# Reviewing minibinder mutations against CheX

The target is the chemotaxis protein CheX from Actinomycetota, possibly a single domain of it. The binding site spans helices, a short stretch of strand and several loops, and mixes acidic with hydrophobic side chains.

Target sequence: MSAIDEFEEAREDLEALLIEVLGSVFSEEAMPVWDDALPPGPIVSSRLAIHDEVDDSYTMVEVRTSAIVARVLASRMLLTADPGPDDLLDAVGELGNIAGGNVKSLLRHSCRLSLPLAEMTDDATPADVDGVTVRAAVLGQVVELTVHLAGDIEGLTWPGSASEEVVETPA

Starting binder, 82 residues: NPAVSAYERSSPNWAELNALPPREQVARLRFHLAVVKSVYRNFDLLPEDRRLYRFRIRMFRAQIRQLRAEHPDLLPGSSDDE

This is the structural model for those sequences.
């Protein structure tokens, strides 16, 4: 059974995960949607990879939403009425980090997460990848979560590989 | 070690955090703030990553400040997480 088949079997879990993450981060009720369309206009996306060290495989987790949602998210995270353009990227990056951690929990292996890489684009076209995409609406706007086998992990940063003395974190 | 790296990059479980009493919310946020500040100060991060970590520091500070404003009994007078 391929990883794609496993993700498809987990579709309902991914929908529930997205709804819970959005509800907790926005402090608003999120609802599943089955409409494929992000609205036209600027899209903010975040991608990160989960490295399964047992299988030496990579799973890409991507979150996409409108710049409108990204701005609201940044405003709520920073508690400011006027987030800057970079704040939109970083807010969606943090949302991607939250989603990635939850997806990692579904995999149940010894896994590492990369740092998220966020970008802004005008292309709202759904990703053409062999994976699973789930969608939820929050504040009347769609957020997409896509999980697939990683095709391109270049440019992703894997923290903790260079220095061990930096972090002493309580569990 | 991969386990430490994954933990450092994890955000709080916001659903669990939001359900805690305000004092415990502040304690949990202070923990995450300390971790993020340590990474920001001690890693040679790429510019994009450094920007993200600065954003996270700003976020945690703002959330703690807001909780203390809403719950004045949480203002210990000399707390240093700002």
């Amino acid at each position: 059974m391929s990883a794609i088949d496993e993700f498809e079997e987990a579709r309902e879990d991914l929908e529930a995960l997205l709804i819970e993450v959005l509800g907790s981060v926005f402090s608003e009720e999120a609802m599943p949607v089955w409409d494929d369309a992000l609205p036209p206009g600027p899209i903010v996306s975040s991608r990160l990879a989960i490295h399964d060290e047992v299988d030496d495989s990579y799973t890409m987790v991507e979150v996409r939403t409108s710049a409108i949602v990204a701005r609201v998210l940044a405003s709520r995270m920073l508690l400011t009425a006027d987030p800057g353009p970079d704040d939109l990227l970083d807010a969606v990056g943090e949302l991607g980090n939250i989603a990635g951690g939850n997806v990692k929990s579904l995999l149940r292996h010894s896994c590492r997460l990369s740092l998220p890489l966020a970008e802004m684009t005008d292309d709202a076209t759904p990703a053409d990848v062999d994976g699973v995409t789930v969608r939820a609406a929050v504040l009347g706007q769609v957020v997409e979560l896509t999980v697939h086998l990683a095709g391109d992990i270049e440019g992703l940063t894997w923290p903790g590989s260079a220095s061990e003395e930096v972090v002493e974190t309580p569990a | 070690n991969p386990a430490v790296s994954a933990y450092e990059r994890s955000s709080p479980n916001w659903a669990e955090l939001n359900a805690l009493p305000p004092r415990e919310q502040v304690a949990r946020l202070r923990f995450h703030l300390a971790v993020v500040k340590s990474v920001y100060r001690n890693f040679d991060l790429l510019p994009e990553d450094r920007r993200l970590y600065r954003f996270r520091i700003r976020m945690f500070r703002a959330q703690i400040r807001q909780l203390r404003a809403e719950h004045p009994d949480l203002l210990p007078g000399s707390s240093d997480d700002e």

All structures and binding outcomes here are computed, and none has been tested experimentally. Mutations are always in the binder, and each mutant is built on, and compared with, the best design so far.

## N1Q, S5L, F55L

Binder N1 has no steady contact, S5 grazes target G160, and F55 packs against target M77, L78, D87, D90 and A91. With these mutations applied, predicted binding is greatly reduced. No reliable pose emerges. Leucine may be too small to replace the ring, though its effect is not isolated.

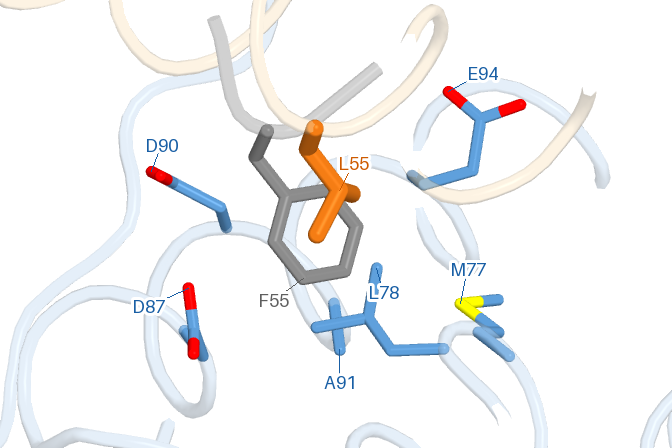
F55L beside target M77, L78, D90 and A91, with the old side chain gray, the new one orange and target residues blue. Each close-up shows one of several predicted models, with close polar atoms joined by dashes; the text follows the consensus of the predictions, so the two can differ.

## Y7R, R56Y, R58M

Binder Y7 lacks a steady partner, R56 forms a salt bridge with target E94, and R58 pairs with target D87 while resting on L78. If these mutations are applied, modelled binding drops steeply. The binder cannot be placed with confidence, plausibly because neither tyrosine nor methionine supplies the positive charge these carboxylates attract.

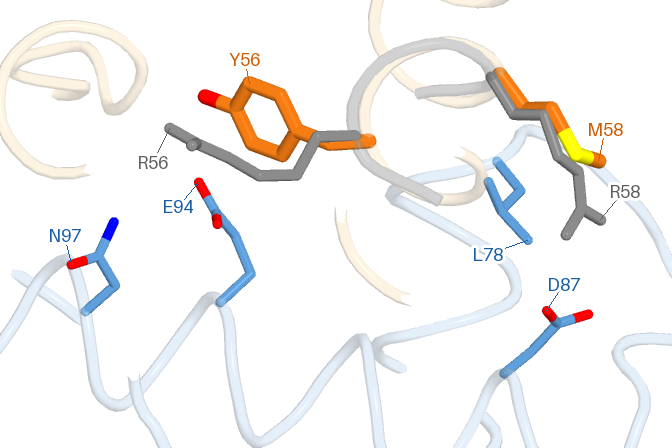
R56Y and R58M laid onto the earlier pose, near target L78, D87 and E94.

## S38L, N42L, L46W, R51I

Binder S38 is free of steady contacts, N42 lies on target V166, and L46 brushes T157. R51 packs against target D86 and D90, forming a salt bridge with the latter. This mutant is predicted to be strongly affinity-reducing. Its pose is uncertain, and the missing charge at 51 is one possible cause.

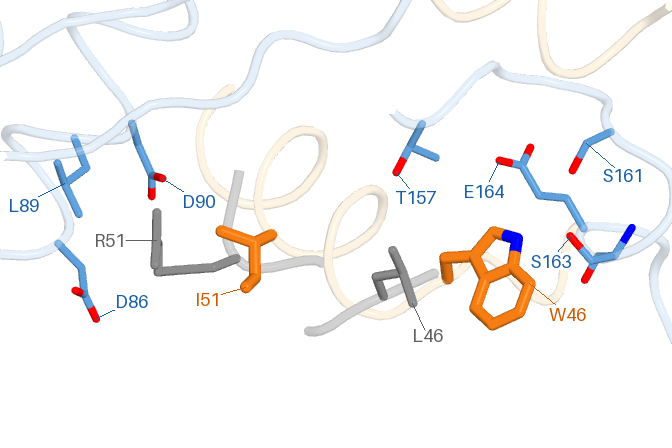
L46W and R51I with target D86, D90 and T157.

## S5L, L52I, Q63Y

Binder S5 grazes target G160, L52 packs on target D90 and P116, and Q63 hydrogen-bonds to the target backbone at R76 and M77. If these changes are made, the binder is expected to bind far worse. The pose shifts, L5 has no steady partner and I52 hardly reaches the target. Y63 packs on target M77 without the backbone bonds, suggesting glutamine's amide fits better there.

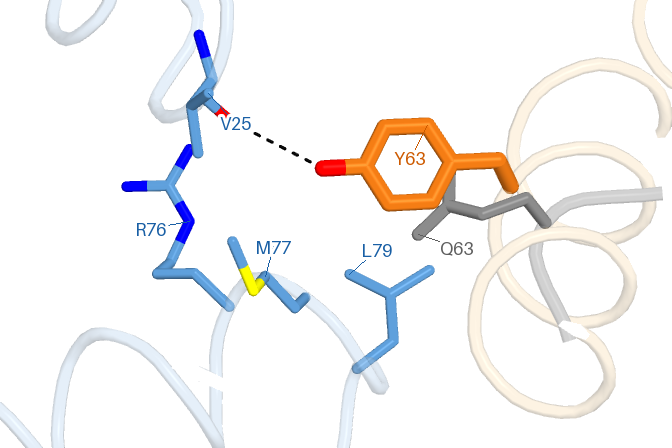
Q63Y beside target R76, M77 and L79.

## S11H, D49I, F55Y

Binder S11 hydrogen-bonds to target E94 and N97, D49 packs on target L115 and bonds to T157, and F55 sits against target M77, L78 and their neighbours. Introduced into the best design so far, these mutations produce a large predicted loss. In a shifted pose, H11 reaches target I98, I49 keeps its packing but cannot hydrogen-bond, and Y55 loses target D87. Burying the added hydroxyl may be costly.

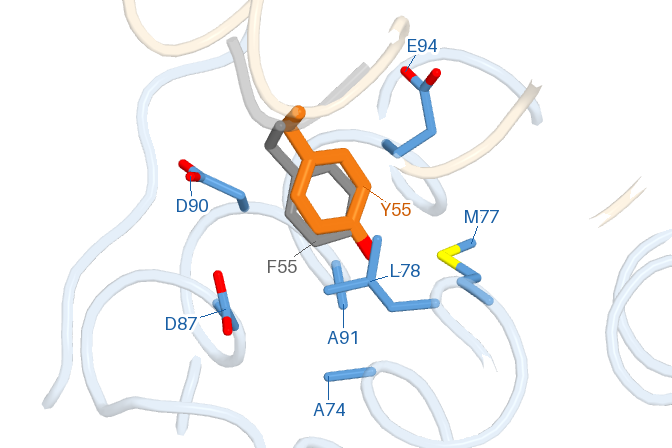
F55Y among target M77, L78, D87, D90 and A91.

## Y7H, F55K, R56S

Binder Y7 has no lasting contact, F55 covers the target's M77/L78 patch, and R56 pairs with target E94. With these mutations applied, binding is predicted to weaken sharply. The complex has no dependable model. Removing the ring and the salt bridge together probably costs more than a lysine near acidic residues can repay.

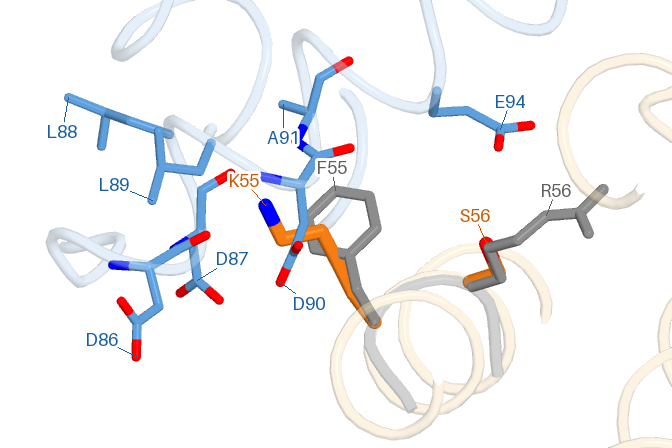
F55K and R56S laid onto the earlier pose, near target D87, D90, A91 and E94.

## E8R, A15L, L46A

Binder E8 makes no steady contact, A15 packs on target E20, and L46 skims target T157. If these mutations are applied, computed binding goes down. L15 still meets target E20, while R8 and A46 hold nothing. The pose moves and binder W14 leaves target V25, perhaps displaced by the larger neighbouring leucine.

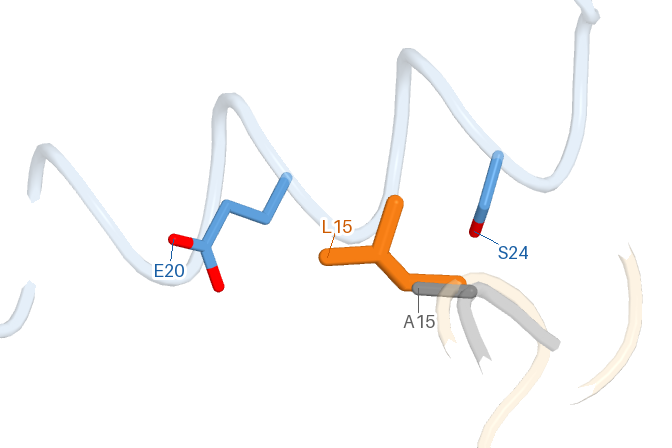
A15L beside target E20 and S24.

## Y7Q, P12L, D49E

Binder Y7 and P12 have no steady partners, and D49 contacts target L115 and T157. This mutant is predicted to be affinity-enhancing, and becomes the best design so far. The pose shifts: Q7 hydrogen-bonds to target N97 and packs on L115, while L12 lightly touches target E94 and I98. E49 stays on target L115 and bonds to the G160 backbone, probably helped by its extra length. The new bonds may outweigh contacts lost elsewhere, including binder S11's bond to target E94.

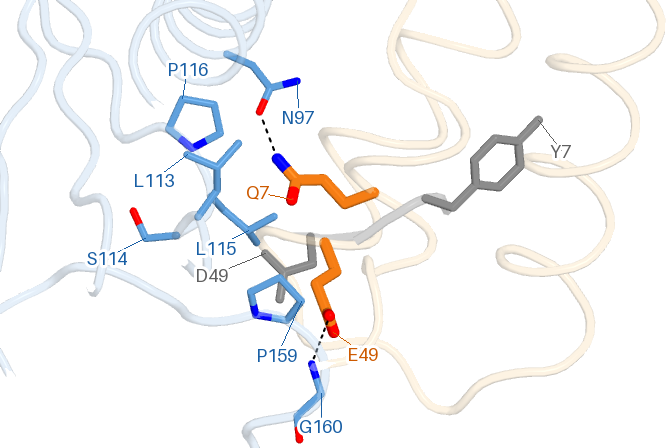
Y7Q and D49E near target N97, L115 and G160, with the old binder laid onto the new pose.

## N1L, S5R, R51L, R56A

Binder N1 and S5 graze target S110 and P159 respectively. R51 forms salt bridges with target D86 and D90, and R56 with E94. If these changes are made, the binder is expected to bind much worse. No convincing pose is found, consistent with the acidic face losing its arginine partners.

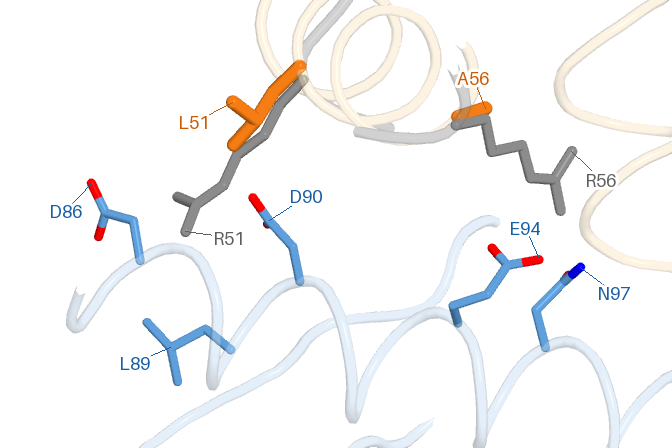
R51L and R56A laid onto the earlier pose, near target D86, D90 and E94.

## A3I, V4A, S11I, Y53F

Binder A3, V4 and Y53 lack steady contacts, and S11 hydrogen-bonds to target N97. Together these mutations produce a predicted gain, and all are carried forward. I3 packs on target P159 and G160, A4 on P159, and I11 on N97 and I98, while F53 stays unengaged. Binder N1 also bonds to the target's G160 backbone. Added nonpolar packing likely compensates for serine's lost bond.

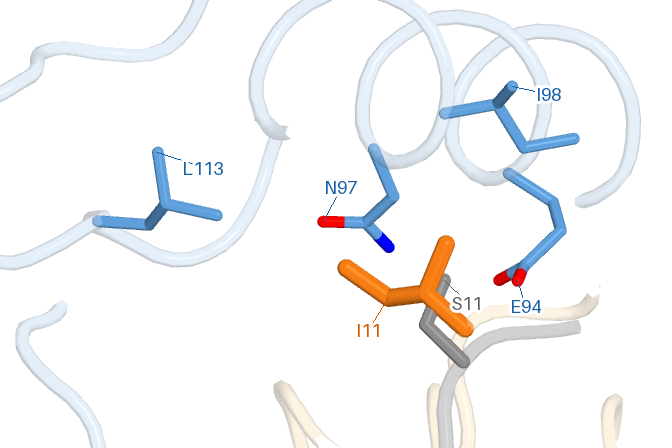
S11I beside target N97 and I98.

## A4V, Q7Y, E8D, N18R

Binder A4 rests on target P159, and Q7 contacts target N97, L115 and P159. E8 now pairs with target K104 and packs on L113, and N18 bonds to the target's S24 backbone. With these mutations applied, predicted binding is roughly maintained, and they are not kept. V4 retains its contact and Y7 adds target L113 and S114, but D8 and R18 make only glancing contacts. Gains and losses may cancel.

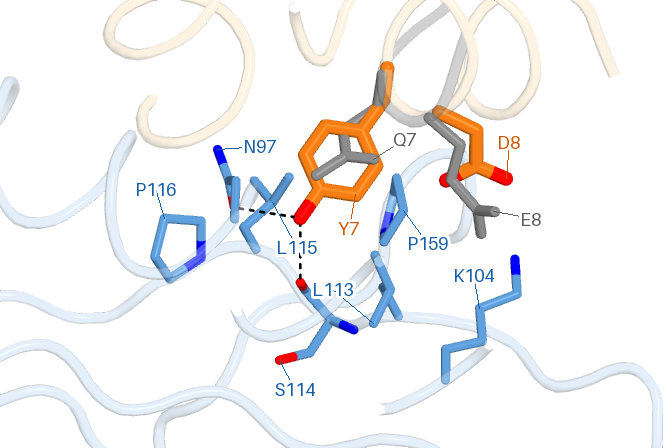
Q7Y and E8D with target N97, K104, L113, S114 and L115.

## L46Y, M59A, A62K

Binder L46 brushes target T157 and S161, M59 packs on target M77, and A62 on L78 and L79. If these mutations are applied, modelled binding falls steeply. Y46 gains backbone bonds to target A162 and S163 and K62 keeps alanine's partners, but A59 scarcely reaches M77 and the pose shifts. Less packing and more charge may suit this hydrophobic patch poorly.

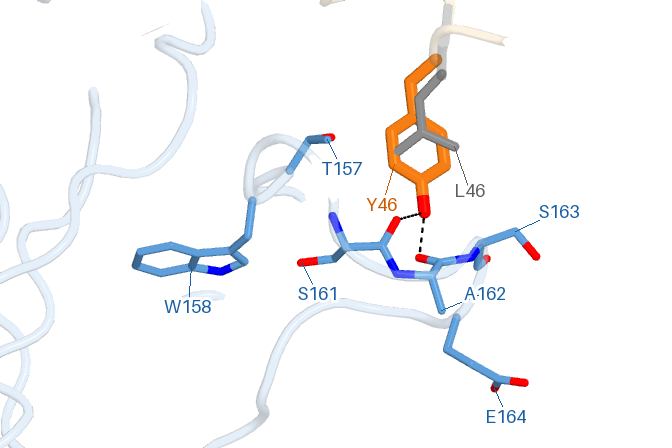
L46Y near target T157, A162 and S163.

## Q7Y, I11R, W14F, E24V

Binder Q7 bonds to target N97, I11 packs on target N97 and I98, and W14 covers target S24, V25, R76 and M77. Binder E24 has no steady contact. This mutant is predicted to be affinity-neutral and is set aside. Y7 again spreads across target L113 and S114. Possibly offsetting that, R11 keeps its packing but nears the like charge of target K104, and F14 trades target R76 and M77 for I98. V24 remains unengaged.

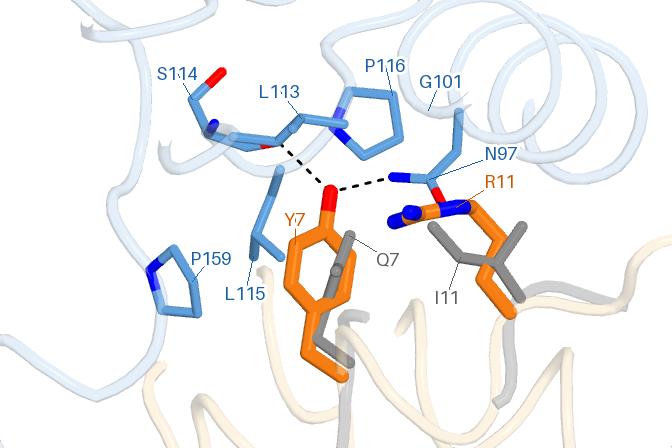
Q7Y and I11R with target N97, G101, L113, S114 and L115.

## E49Q, R56T, M59L

Binder E49 packs on target L115 and bonds to the G160 backbone, R56 pairs with target E94, and M59 lies on M77. If these changes are made, the binder is expected to bind far worse. L59 and Q49 keep their packing, but Q49 loses the backbone bond and T56 hardly reaches target E94. Those missing polar links are the likeliest explanation.

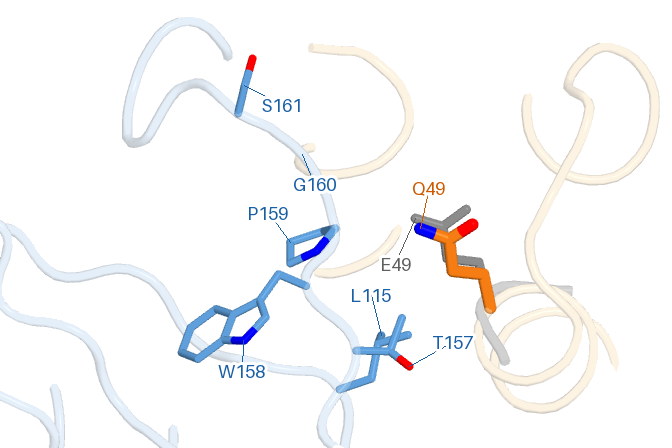
E49Q near target L115 and G160.

## A4G, E8P, E48D, R56M

Binder A4 packs on target P159, E8 on L113 while pairing with K104, E48 on T157, and R56 pairs with E94. Introduced into the best design so far, these mutations produce a predicted loss. M56 still packs on target E94 but cannot form a salt bridge, and D48 only grazes target L117. G4 and P8 disengage as the pose shifts, possibly because both destabilize the binder's first helix.

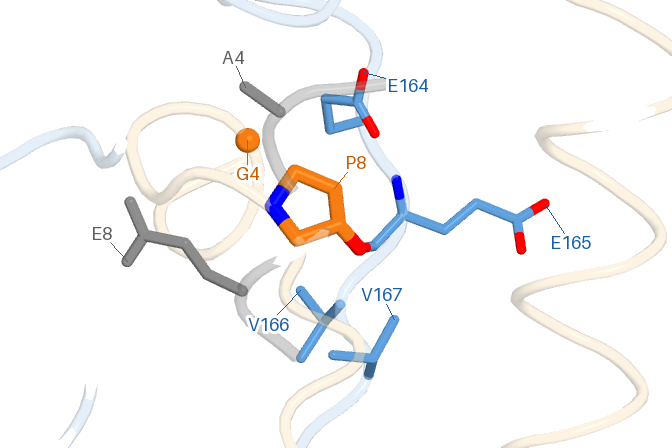
E8P and A4G shown with target E164 to V167, with the old binder laid onto the new pose.

## A15M, E48L, L52R

Binder A15, E48 and L52 pack on target E20, T157 and P116 respectively. With these mutations applied, predicted binding is essentially unchanged, so they are dropped. M15 stays on target E20, L48 moves to L115, and R52 adds a salt bridge to D90 and a bond to the P116 backbone. The contacts do not explain why no gain follows.

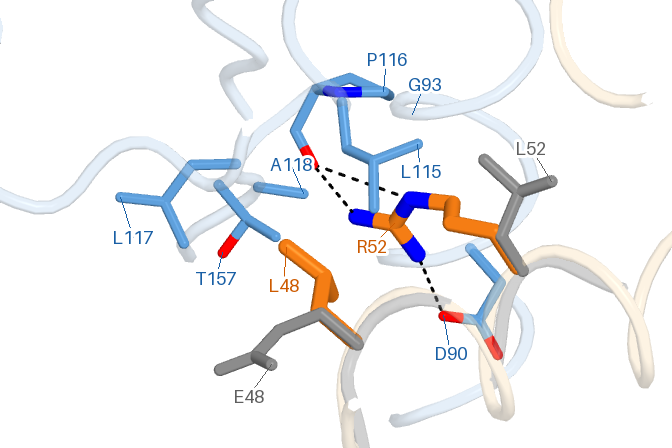
L52R and E48L with target D90, L115, P116 and T157.

## E8R, E48Q, E49Y, R56A

Binder E8 pairs with target K104, E48 rests on T157, E49 bonds to the G160 backbone, and R56 pairs with E94. If these mutations are applied, computed binding drops sharply. R8 and A56 hold nothing, Q48 touches lightly, and Y49 bonds to the target's W158 backbone instead. Binder N1 and I3 also release that target loop. The lost salt bridges probably contribute.

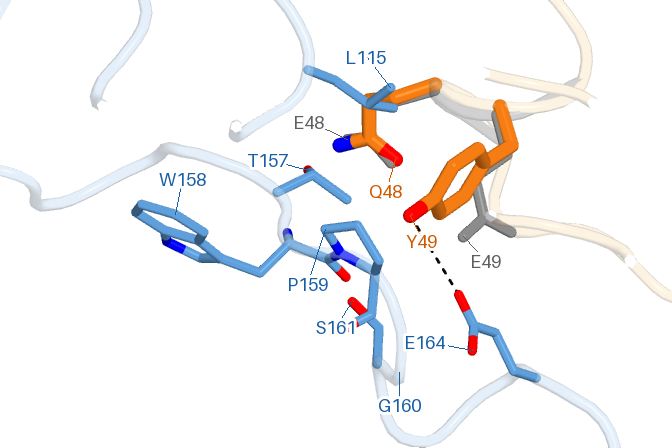
E49Y and E48Q with target L115, T157, W158 and G160.

## A4E, I11S, E49D

Binder A4 packs on target P159, I11 on N97 and I98, and E49 on L115 while bonding to G160. This mutant is predicted to be affinity-reducing. E4 and S11 barely reach the target, and D49 bonds to target T157 instead. Positions 11 and 49 revert to their starting residues, so the loss supports the earlier changes, although A4E clouds the comparison.

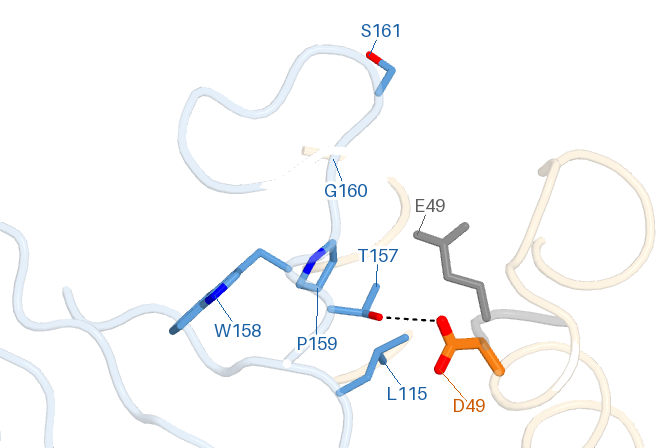
E49D near target L115, T157 and G160.

## The resulting design and what CheX wants

The best design overall combines Y7Q, P12L and D49E with A3I, V4A, S11I and Y53F. It is predicted to bind far better than the start, with a confidently modelled interface.

Final sequence: NPIASAQERSILNWAELNALPPREQVARLRFHLAVVKSVYRNFDLLPEERRLFRFRIRMFRAQIRQLRAEHPDLLPGSSDDE

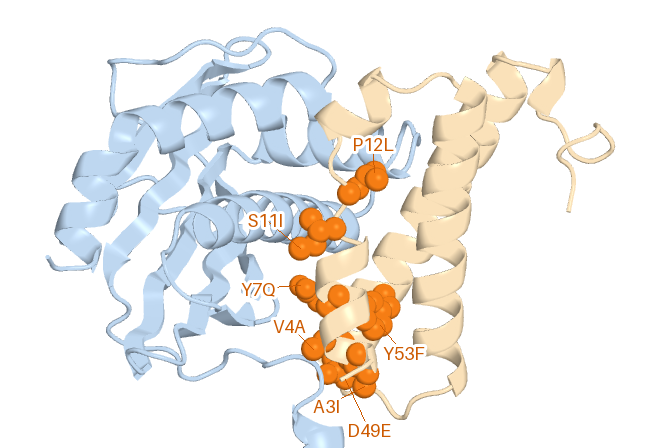
The final complex, with the target pale blue, the binder pale orange and side chains that differ from the start as orange spheres.

No mutation is tested alone, so preferences for individual positions are inferences. The predictions favor arginines at binder 51, 56 and 58, facing target D86, D90, E94 and D87. Alongside them, they favor phenylalanine at 55 and methionine at 59 over the target's M77/L78 patch, and glutamine at 63 to bond to the nearby backbone.

Elsewhere, they favor isoleucine at binder 3 and a small nonpolar residue at 4 against target P159, isoleucine at 11 against I98, and glutamate at 49 reaching the G160 backbone. Binder 7 suits glutamine or tyrosine bonding to target N97, and 14 accommodates either tryptophan or phenylalanine against V25.

The predictions argue against replacing binder F55 or R56, stripping positive charge from the fourth helix, or putting glycine and proline into the first. Extra contacts at the margins do not appear to make up for weakening that core.